# Designing a minibinder for a DUF2938 protein

The target is a DUF2938 domain-containing protein from Bacteroidota.

Target sequence: MNQLNKSLLSGLTGTATMTMGSTLMSKIFSENFSEPDHLETMIARLAPQLSSRAKTIAGWGAHCAMGIVFATVFVEIWQTKKIKANWRNAIYLGTVSGVIGLLIWKTTFKLHPLPPWINYKKYYLQRIPAHIIFAVGATLAYRLAQPQADDDDHK

Starting binder: EEEEEEEIEEELEEVLEELKDAFEQMFEAAEAAENGDPDALDPYLPLLPEAGPDNIDPEDLEKIPKRFPSAIIFLALFYFALQAFLELLLAVRK

Here is the predicted structure of the unmutated complex.
Amino acid sequence: MNQLNKSLLSGLTGTATMTMGSTLMSKIFSENFSEPDHLETMIARLAPQLSSRAKTIAGWGAHCAMGIVFATVFVEIWQTKKIKANWRNAIYLGTVSGVIGLLIWKTTFKLHPLPPWINYKKYYLQRIPAHIIFAVGATLAYRLAQPQADDDDHK
Amino acid sequence: EEEEEEEIEEELEEVLEELKDAFEQMFEAAEAAENGDPDALDPYLPLLPEAGPDNIDPEDLEKIPKRFPSAIIFLALFYFALQAFLELLLAVRK
């Protein structure tokens, strides 16, 4: 099974955890760090004919798709045992992927003719802690998806 | 009720159809505008959100065709991201 299922589970869990953390940080800093909101804005401003439901689903769907891409890379690294799936390495992977995510968002906003009207410097800086939260959530999901019938099966 | 997985997949398929229609409509409008149809871009006046409905300068109308290449690219990116997500959901189960 399993690398595909692990990538899906880790990606969806990491994505959900990230956006919960970004929403909390949005309240703390009085900003909007919600990734699906900004993705929705980007599609809504270029395709005004889409229904409101389609815009929302496109925003969340793209967010989930990108989360699965990052999680696929993490799962590959964990499956080849180059880095253990633990708390310390989650911070490492989150920091590195956060820099990559920063560059992706920055490039995307520069190419978009009508990007969201937000504080970009704060959003880009917040990408690092957001991706650390993603990596922690993805690590937890990956560890829970490892062989669960491991103990108490006293042969 | 029953399975929510199948409903999510159906919703993704409906959204993908809306994106495909929007993509085709924008592509056709861009071609029609290049071929001199002055009305081809009327549905895309919302691409000028700062102009307001009452005060669209003629010079601002020239911005609409300049934004179409980016709009088409972003529609394609969203389409492929959602299609990849749907294909992954289908491949994992059902």

All structures and binding outcomes here are computed predictions, not measurements.

## Binder helix 1 and the middle of helix 3

Problem: What does V15I/L19F/L47V/F78L do to the starting binder?

Solution: It ranks far worse, and the model cannot place it reliably. Originally, binder V15 touches target A54 and I57, while binder L19 and L47 meet target L50 and L46, respectively. Binder F78 lies against target L39, I43, A58 and A62. Every replacement stays hydrophobic, suggesting that shape matters too, but none can be singled out.

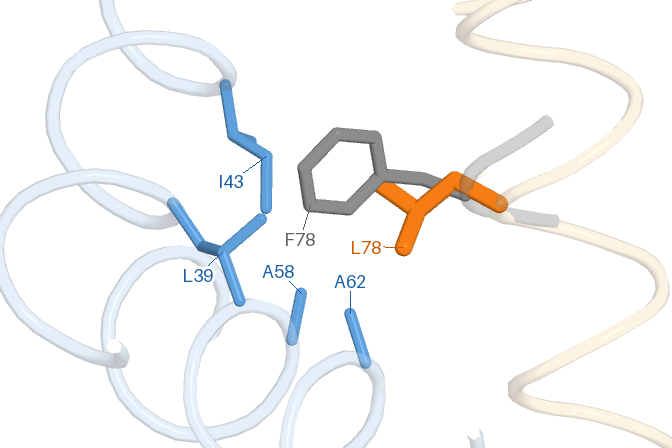
Binder F78L beside target L39, I43, A58 and A62, with the old side chain gray, the new one orange and target residues blue. Each close-up shows one of several predicted models, with close polar atoms joined by dashes; the description keeps to bonds found in a majority of the models.

Problem: How does the starting design take M26E/F74S?

Solution: Predicted binding is far weaker, with no dependable pose. Binder M26, in helix 1, only grazes target L46, but binder F74, in helix 3, rests against target L46, T108, L111 and H112. Losing that ring plausibly leaves a hollow, though a new charge near leucine could also hurt.

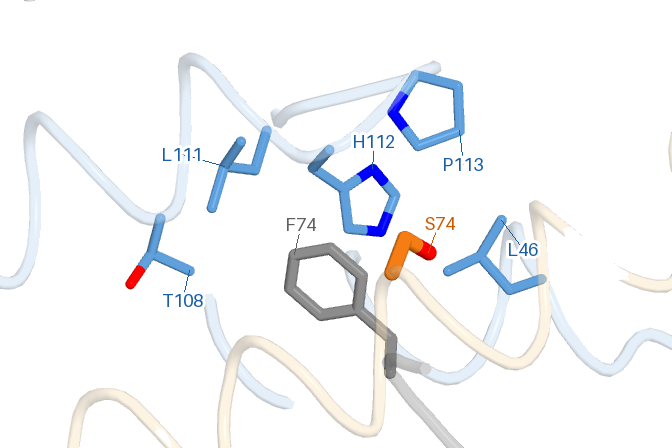
Binder F74S, overlaid on the earlier pose, near target L46, T108, L111 and H112.

Problem: What about E11D/L19F/E50K/F78L?

Solution: This too ranks far below the start, and its placement is uncertain. Binder E11 had formed a salt bridge with target R53, and binder E50, in a loop, had skimmed target L114. L19F and F78L recur from the first step, making both suspects without separating them.

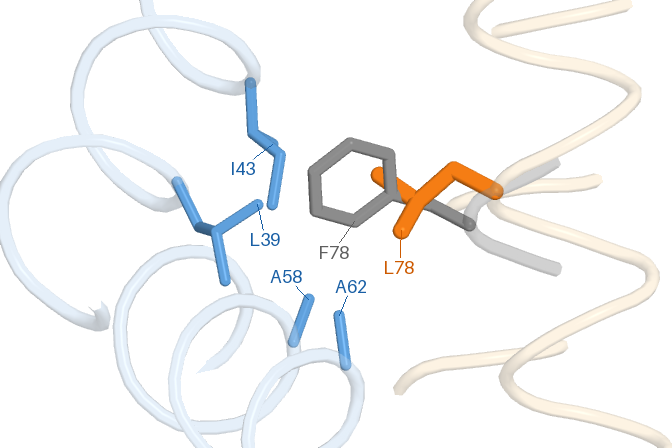
Binder F78L with target L39, I43, A58 and A62.

Problem: Where does E11A/I56V/L75M/F78V rank?

Solution: It ranks better and becomes the best design so far. Binder A11 gives up the salt bridge to target R53, and loop position 56 still has no steady contact. Binder M75 keeps target I43 and trades A47 for L46, while the smaller binder V78 retains only target I43.

The pose shifts. Binder V15 gains target A58, and binder Q25 hydrogen-bonds to target Q49. Binder E18 picks up target L50 but loses one hydrogen bond to S51, and binder L19 and P46 lose their packing. The new seating may suit the helices better, although no single replacement earns the credit. Evidently neither the salt bridge nor a ring at 78 is essential.

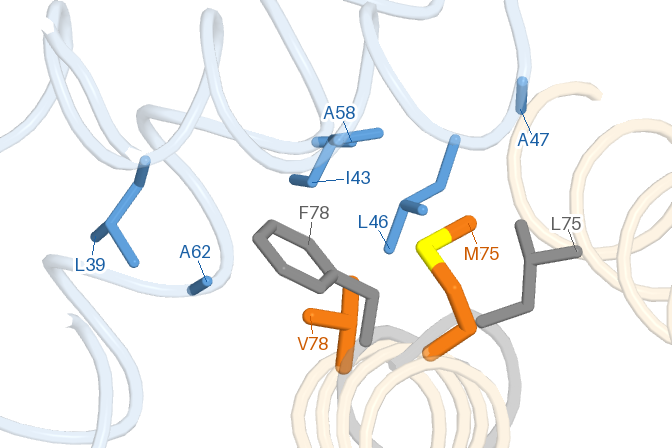
Binder F78V/L75M among target L39, I43, L46, A47, A58 and A62.

## Around target Q49 and P113

Problem: With those replacements carried forward, what does Q25Y/I64L change?

Solution: The ranking stays about level, so the pair is not kept. Binder Y25 merely brushes target Q49, losing the hydrogen bond. Binder L64, in helix 3, packs more closely on target P113, and binder L19 regains target L50. These changes may cancel, or each may matter little.

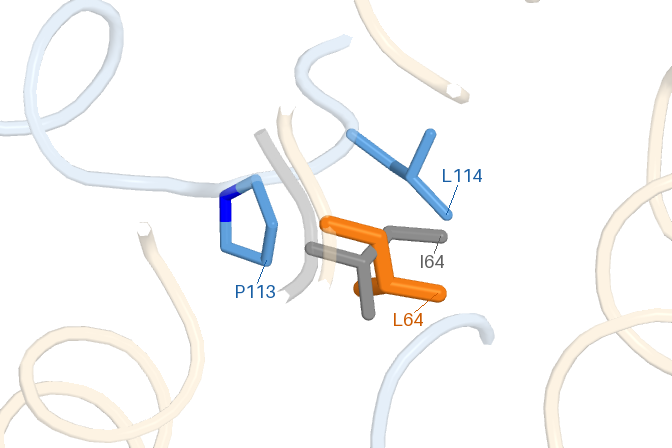
Binder I64L beside target P113 and L114.

Problem: Does Q25N/Y44Q/K63R/A71G help or hurt?

Solution: It is expected to hurt badly, and no reliable complex emerges. Binder Y44, in helix 2, and K63 had only grazed the target, and the previous step survived losing the hydrogen bond at 25. That points tentatively to binder A71, which sat against target L46 and P113. Glycine removes its methyl group and tends to loosen a helix.

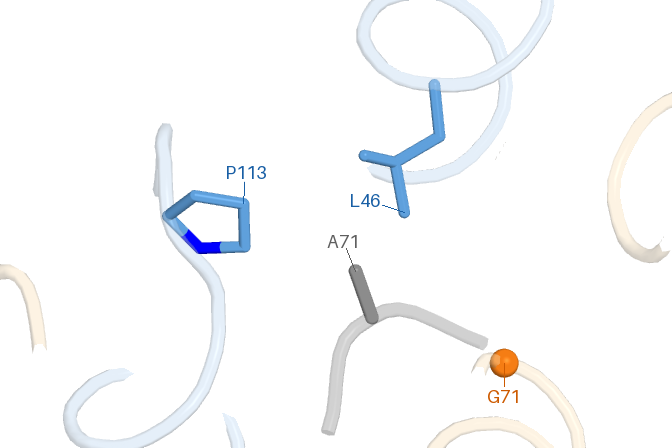
Binder A71G, overlaid on the earlier pose, near target L46 and P113.

## The far end of binder helix 3 and its neighbors

Problem: How does A22D/F85H compare with the best design so far?

Solution: The variant is far less likely to bind, by the model, which finds no convincing placement. Binder F85 had covered target L12, G61, C64 and I68, a largely nonpolar patch that probably suits histidine poorly. A22D also puts a charge on helix 1, where alanine lightly touched target A47 and Q49.

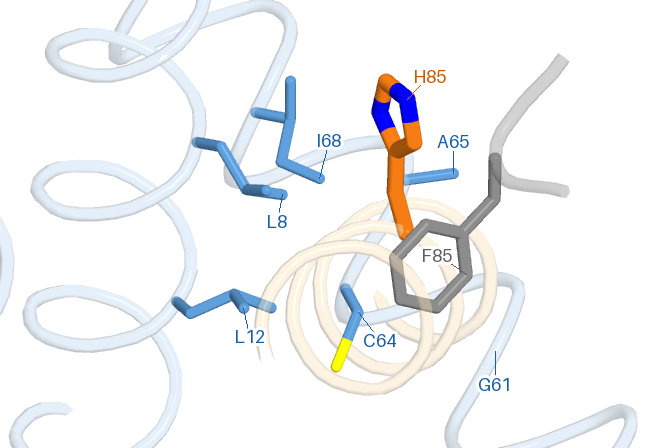
Binder F85H, overlaid on the earlier pose, near target L12, G61, C64 and I68.

Problem: What follows from S70T/M75L/L82V/F85Y?

Solution: Predicted binding weakens sharply. Binder Y85 keeps the same partners, and binder L75 adds target A47. However, binder T70 loses serine's hydrogen bond to the target L111 backbone, and binder V82 keeps target G61 but loses A58. Binder R67 also lets go of target K110 and L111, and binder M26 of target L46. Gains at binder E18, L47 and P49 apparently cannot compensate. Threonine and valine, both branched near the backbone, may sit awkwardly in this helix.

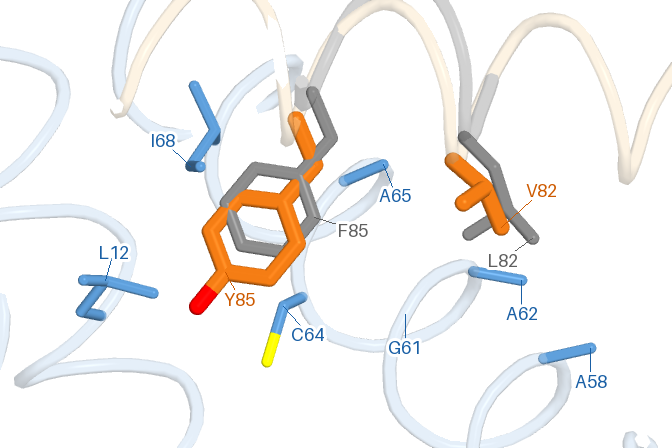
Binder F85Y/L82V with target L12, A58, G61, C64 and I68.

## The binder loop, the start of helix 3 and other contacts

Problem: What is the effect of E18F/L47I?

Solution: The pair ranks far worse. Binder F18 still touches target L50, but its ring cannot make glutamate's hydrogen bond to the target S51 backbone. In the loop, binder I47 leaves target L114 for R45 and P48. Either loss could explain the drop.

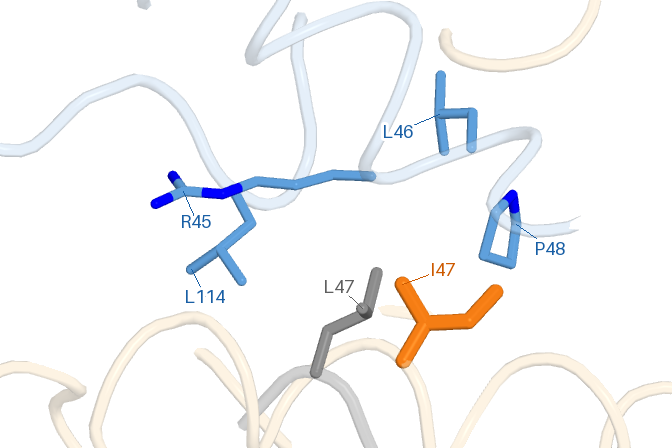
Binder L47I near target R45, L46, P48 and L114.

Problem: How does Q25H/I64V/R67W/A71V fare?

Solution: It is expected to hurt greatly, leaving the pose unresolved. Binder R67 had hydrogen-bonded to the backbone of target K110 and H112, which rigid tryptophan is unlikely to reproduce. Valine may also crowd binder position 71 against target L46 and P113. The effects at 25 and 64 cannot be separated from these.

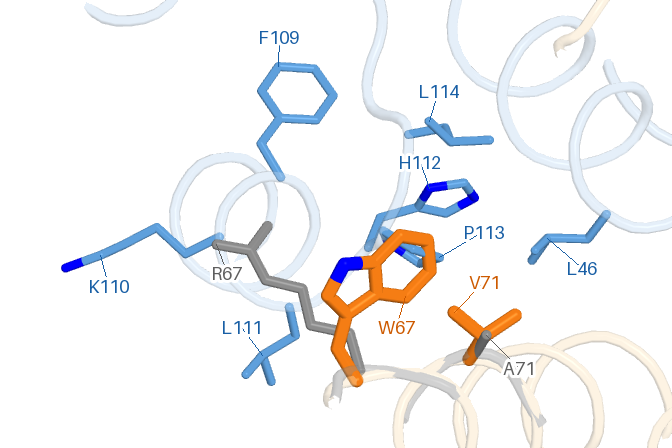
Binder R67W/A71V, overlaid on the earlier pose, near target L46, K110, H112 and P113.

Problem: What happens with E18P/L47D/L48F/L89K?

Solution: The design ranks far worse and has no trustworthy pose. Proline at binder 18 removes the side chain that bonded to target S51 and may kink helix 1. Binder L47 and L48 had both met target L114, and binder L89 had met target L8. Charges at 47 and 89 probably suit those leucines poorly.

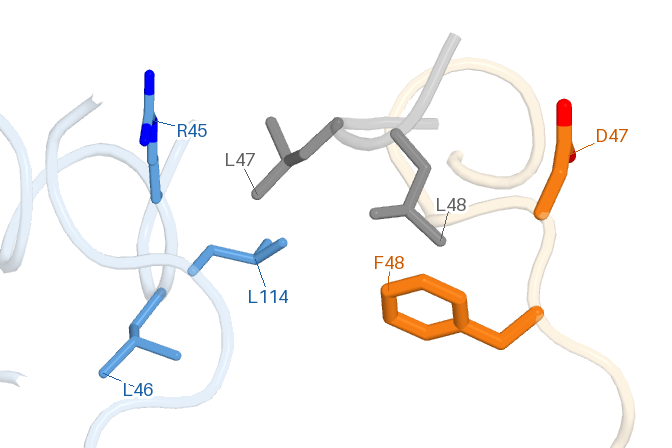
Binder L48F/L47D, overlaid on the earlier pose, near target R45, L46 and L114.

Problem: What does the model make of L47W/F68W?

Solution: Predicted binding is far stronger, and this becomes the best design so far. Binder W47 keeps the contact with target L114. Binder F68 had no steady partner, but W68 reaches target L46 and P113. Binder A22 now packs against target A47, and binder Y44 against target L46 and P48. The broad rings plausibly fill spare room along this nonpolar surface, though the two arrive together and share the credit.

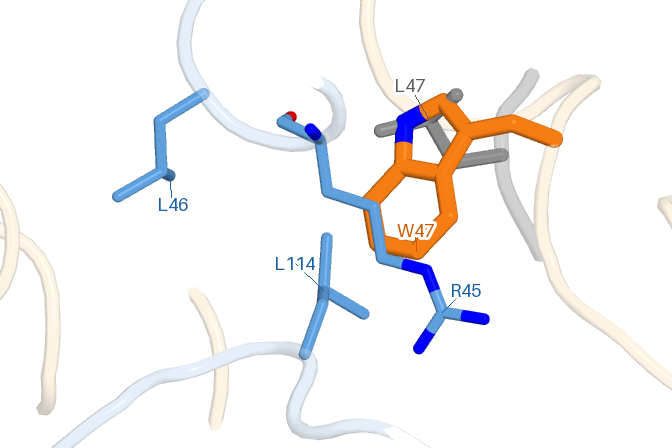
Binder L47W beside target R45, L46 and L114.

Problem: With both tryptophans carried forward, what does L48T/R67K do?

Solution: Predicted binding is about unchanged, and the pair is set aside. Binder T48 loses a faint contact with target L114. Binder K67 still bonds to the target K110 backbone and touches P113, but loses target H112 and L111. A long, positively charged hydrogen-bond donor seems sufficient.

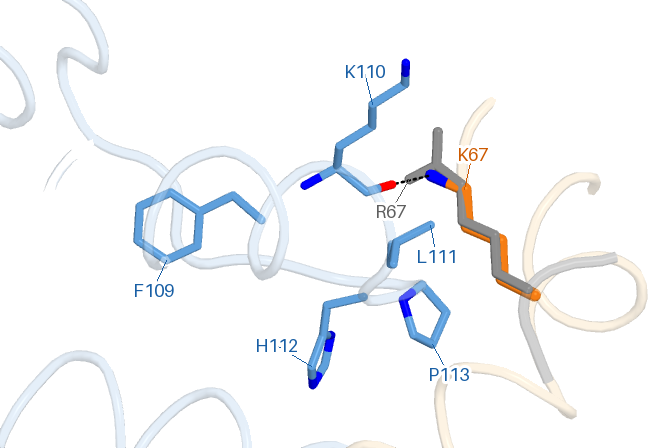
Binder R67K with target K110, L111, H112 and P113.

Problem: How does L19K/R67S/L89F/V92S rank?

Solution: It ranks far worse, with no clear placement. Serine at binder 67 is probably too short to reach the target K110 backbone. Binder L89 and V92 had gripped target L8, with V92 also touching target L4 and N5, so replacing them may loosen the helix tip. Binder L19 had only skimmed target L50.

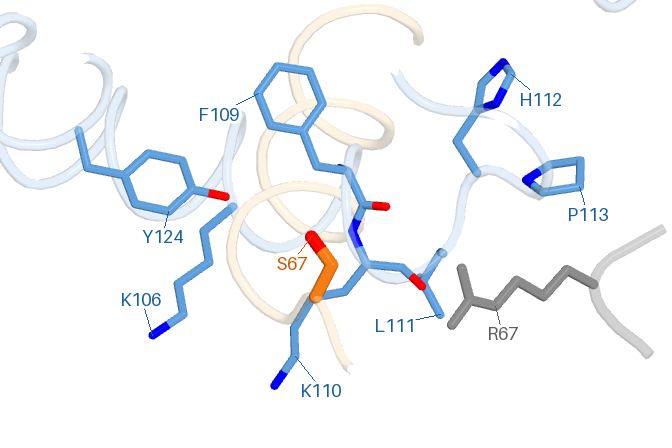
Binder R67S, overlaid on the earlier pose, near target K110, L111, H112 and P113.

Problem: What about I64V/R67K?

Solution: The ranking hardly moves, so the best design so far stays. Binder V64 keeps target P113 and L114, and lysine behaves as before. Binder N55 gains a backbone hydrogen bond to target R45, and binder D57 and P58 meet target W117, yet the additions bring no net predicted benefit.

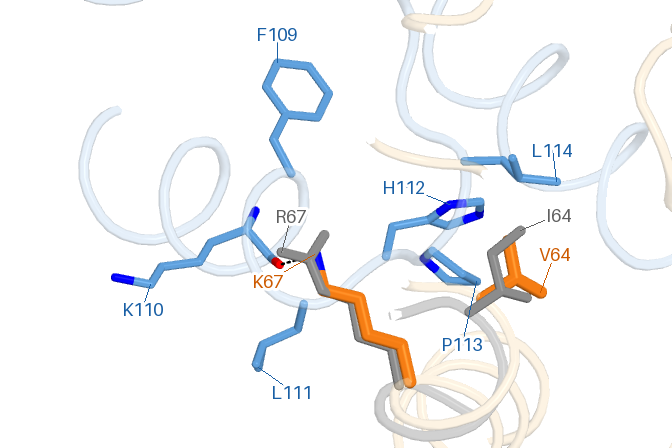
Binder R67K/I64V near target K110, H112, P113 and L114.

Problem: How does W47K/R67K compare?

Solution: It ranks worse and is not kept. Binder K47 loses the contact with target L114, while binder K67 repeats its earlier contacts. Since R67K was tolerated in two other combinations, the missing tryptophan is the likelier cause.

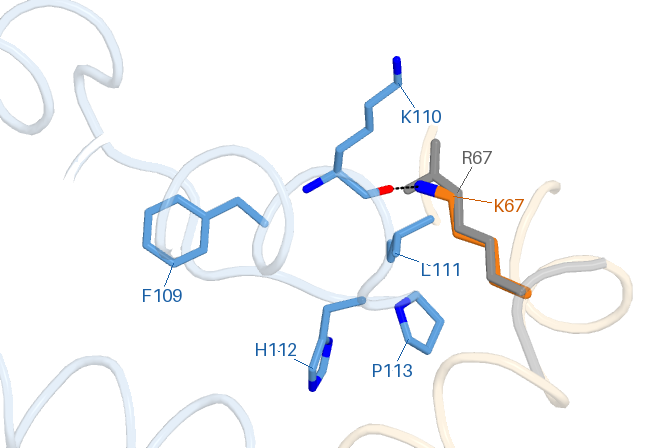
Binder R67K beside target K110, L111, H112 and P113.

## The whole interface

The best design overall carries E11A/L47W/I56V/F68W/L75M/F78V. It ranks far better than the start, and its interface is predicted with confidence.

Final binder: EEEEEEEIEEALEEVLEELKDAFEQMFEAAEAAENGDPDALDPYLPWLPEAGPDNVDPEDLEKIPKRWPSAIIFMALVYFALQAFLELLLAVRK

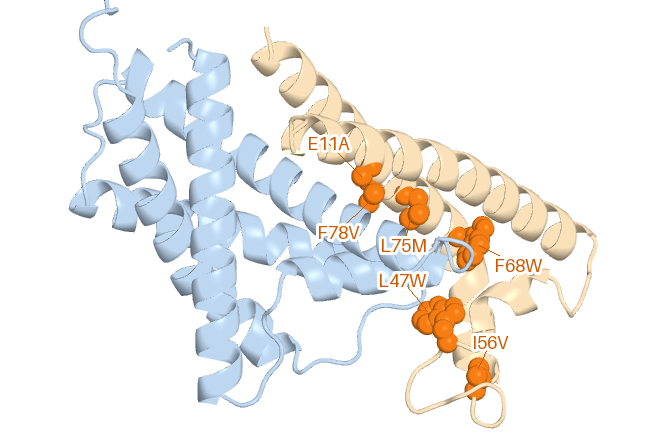
The final complex, with the target pale blue, the binder pale orange and side chains that differ from the start as orange spheres.

The predictions favor broad nonpolar coverage of target L46, P113 and L114: tryptophan at binder 47 and 68, alanine at 71, and phenylalanine at 74. Binder M75 and V78 cover target I43. Further along, binder L82 and F85 lie over target G61, and binder L88, L89 and V92 meet target L8. On helix 1, binder V15 and A22 supply compact nonpolar contacts.

The favored polar groups bond to the target backbone: binder E18 to target S51, arginine or lysine at binder 67 to target K110, and binder S70 to target L111.

Most evidence comes from combined replacements, so the cautions are tentative. The predictions favor avoiding charged or polar groups at binder 47, 74 and 85, glycine or valine at 71, and side chains that give up those backbone bonds.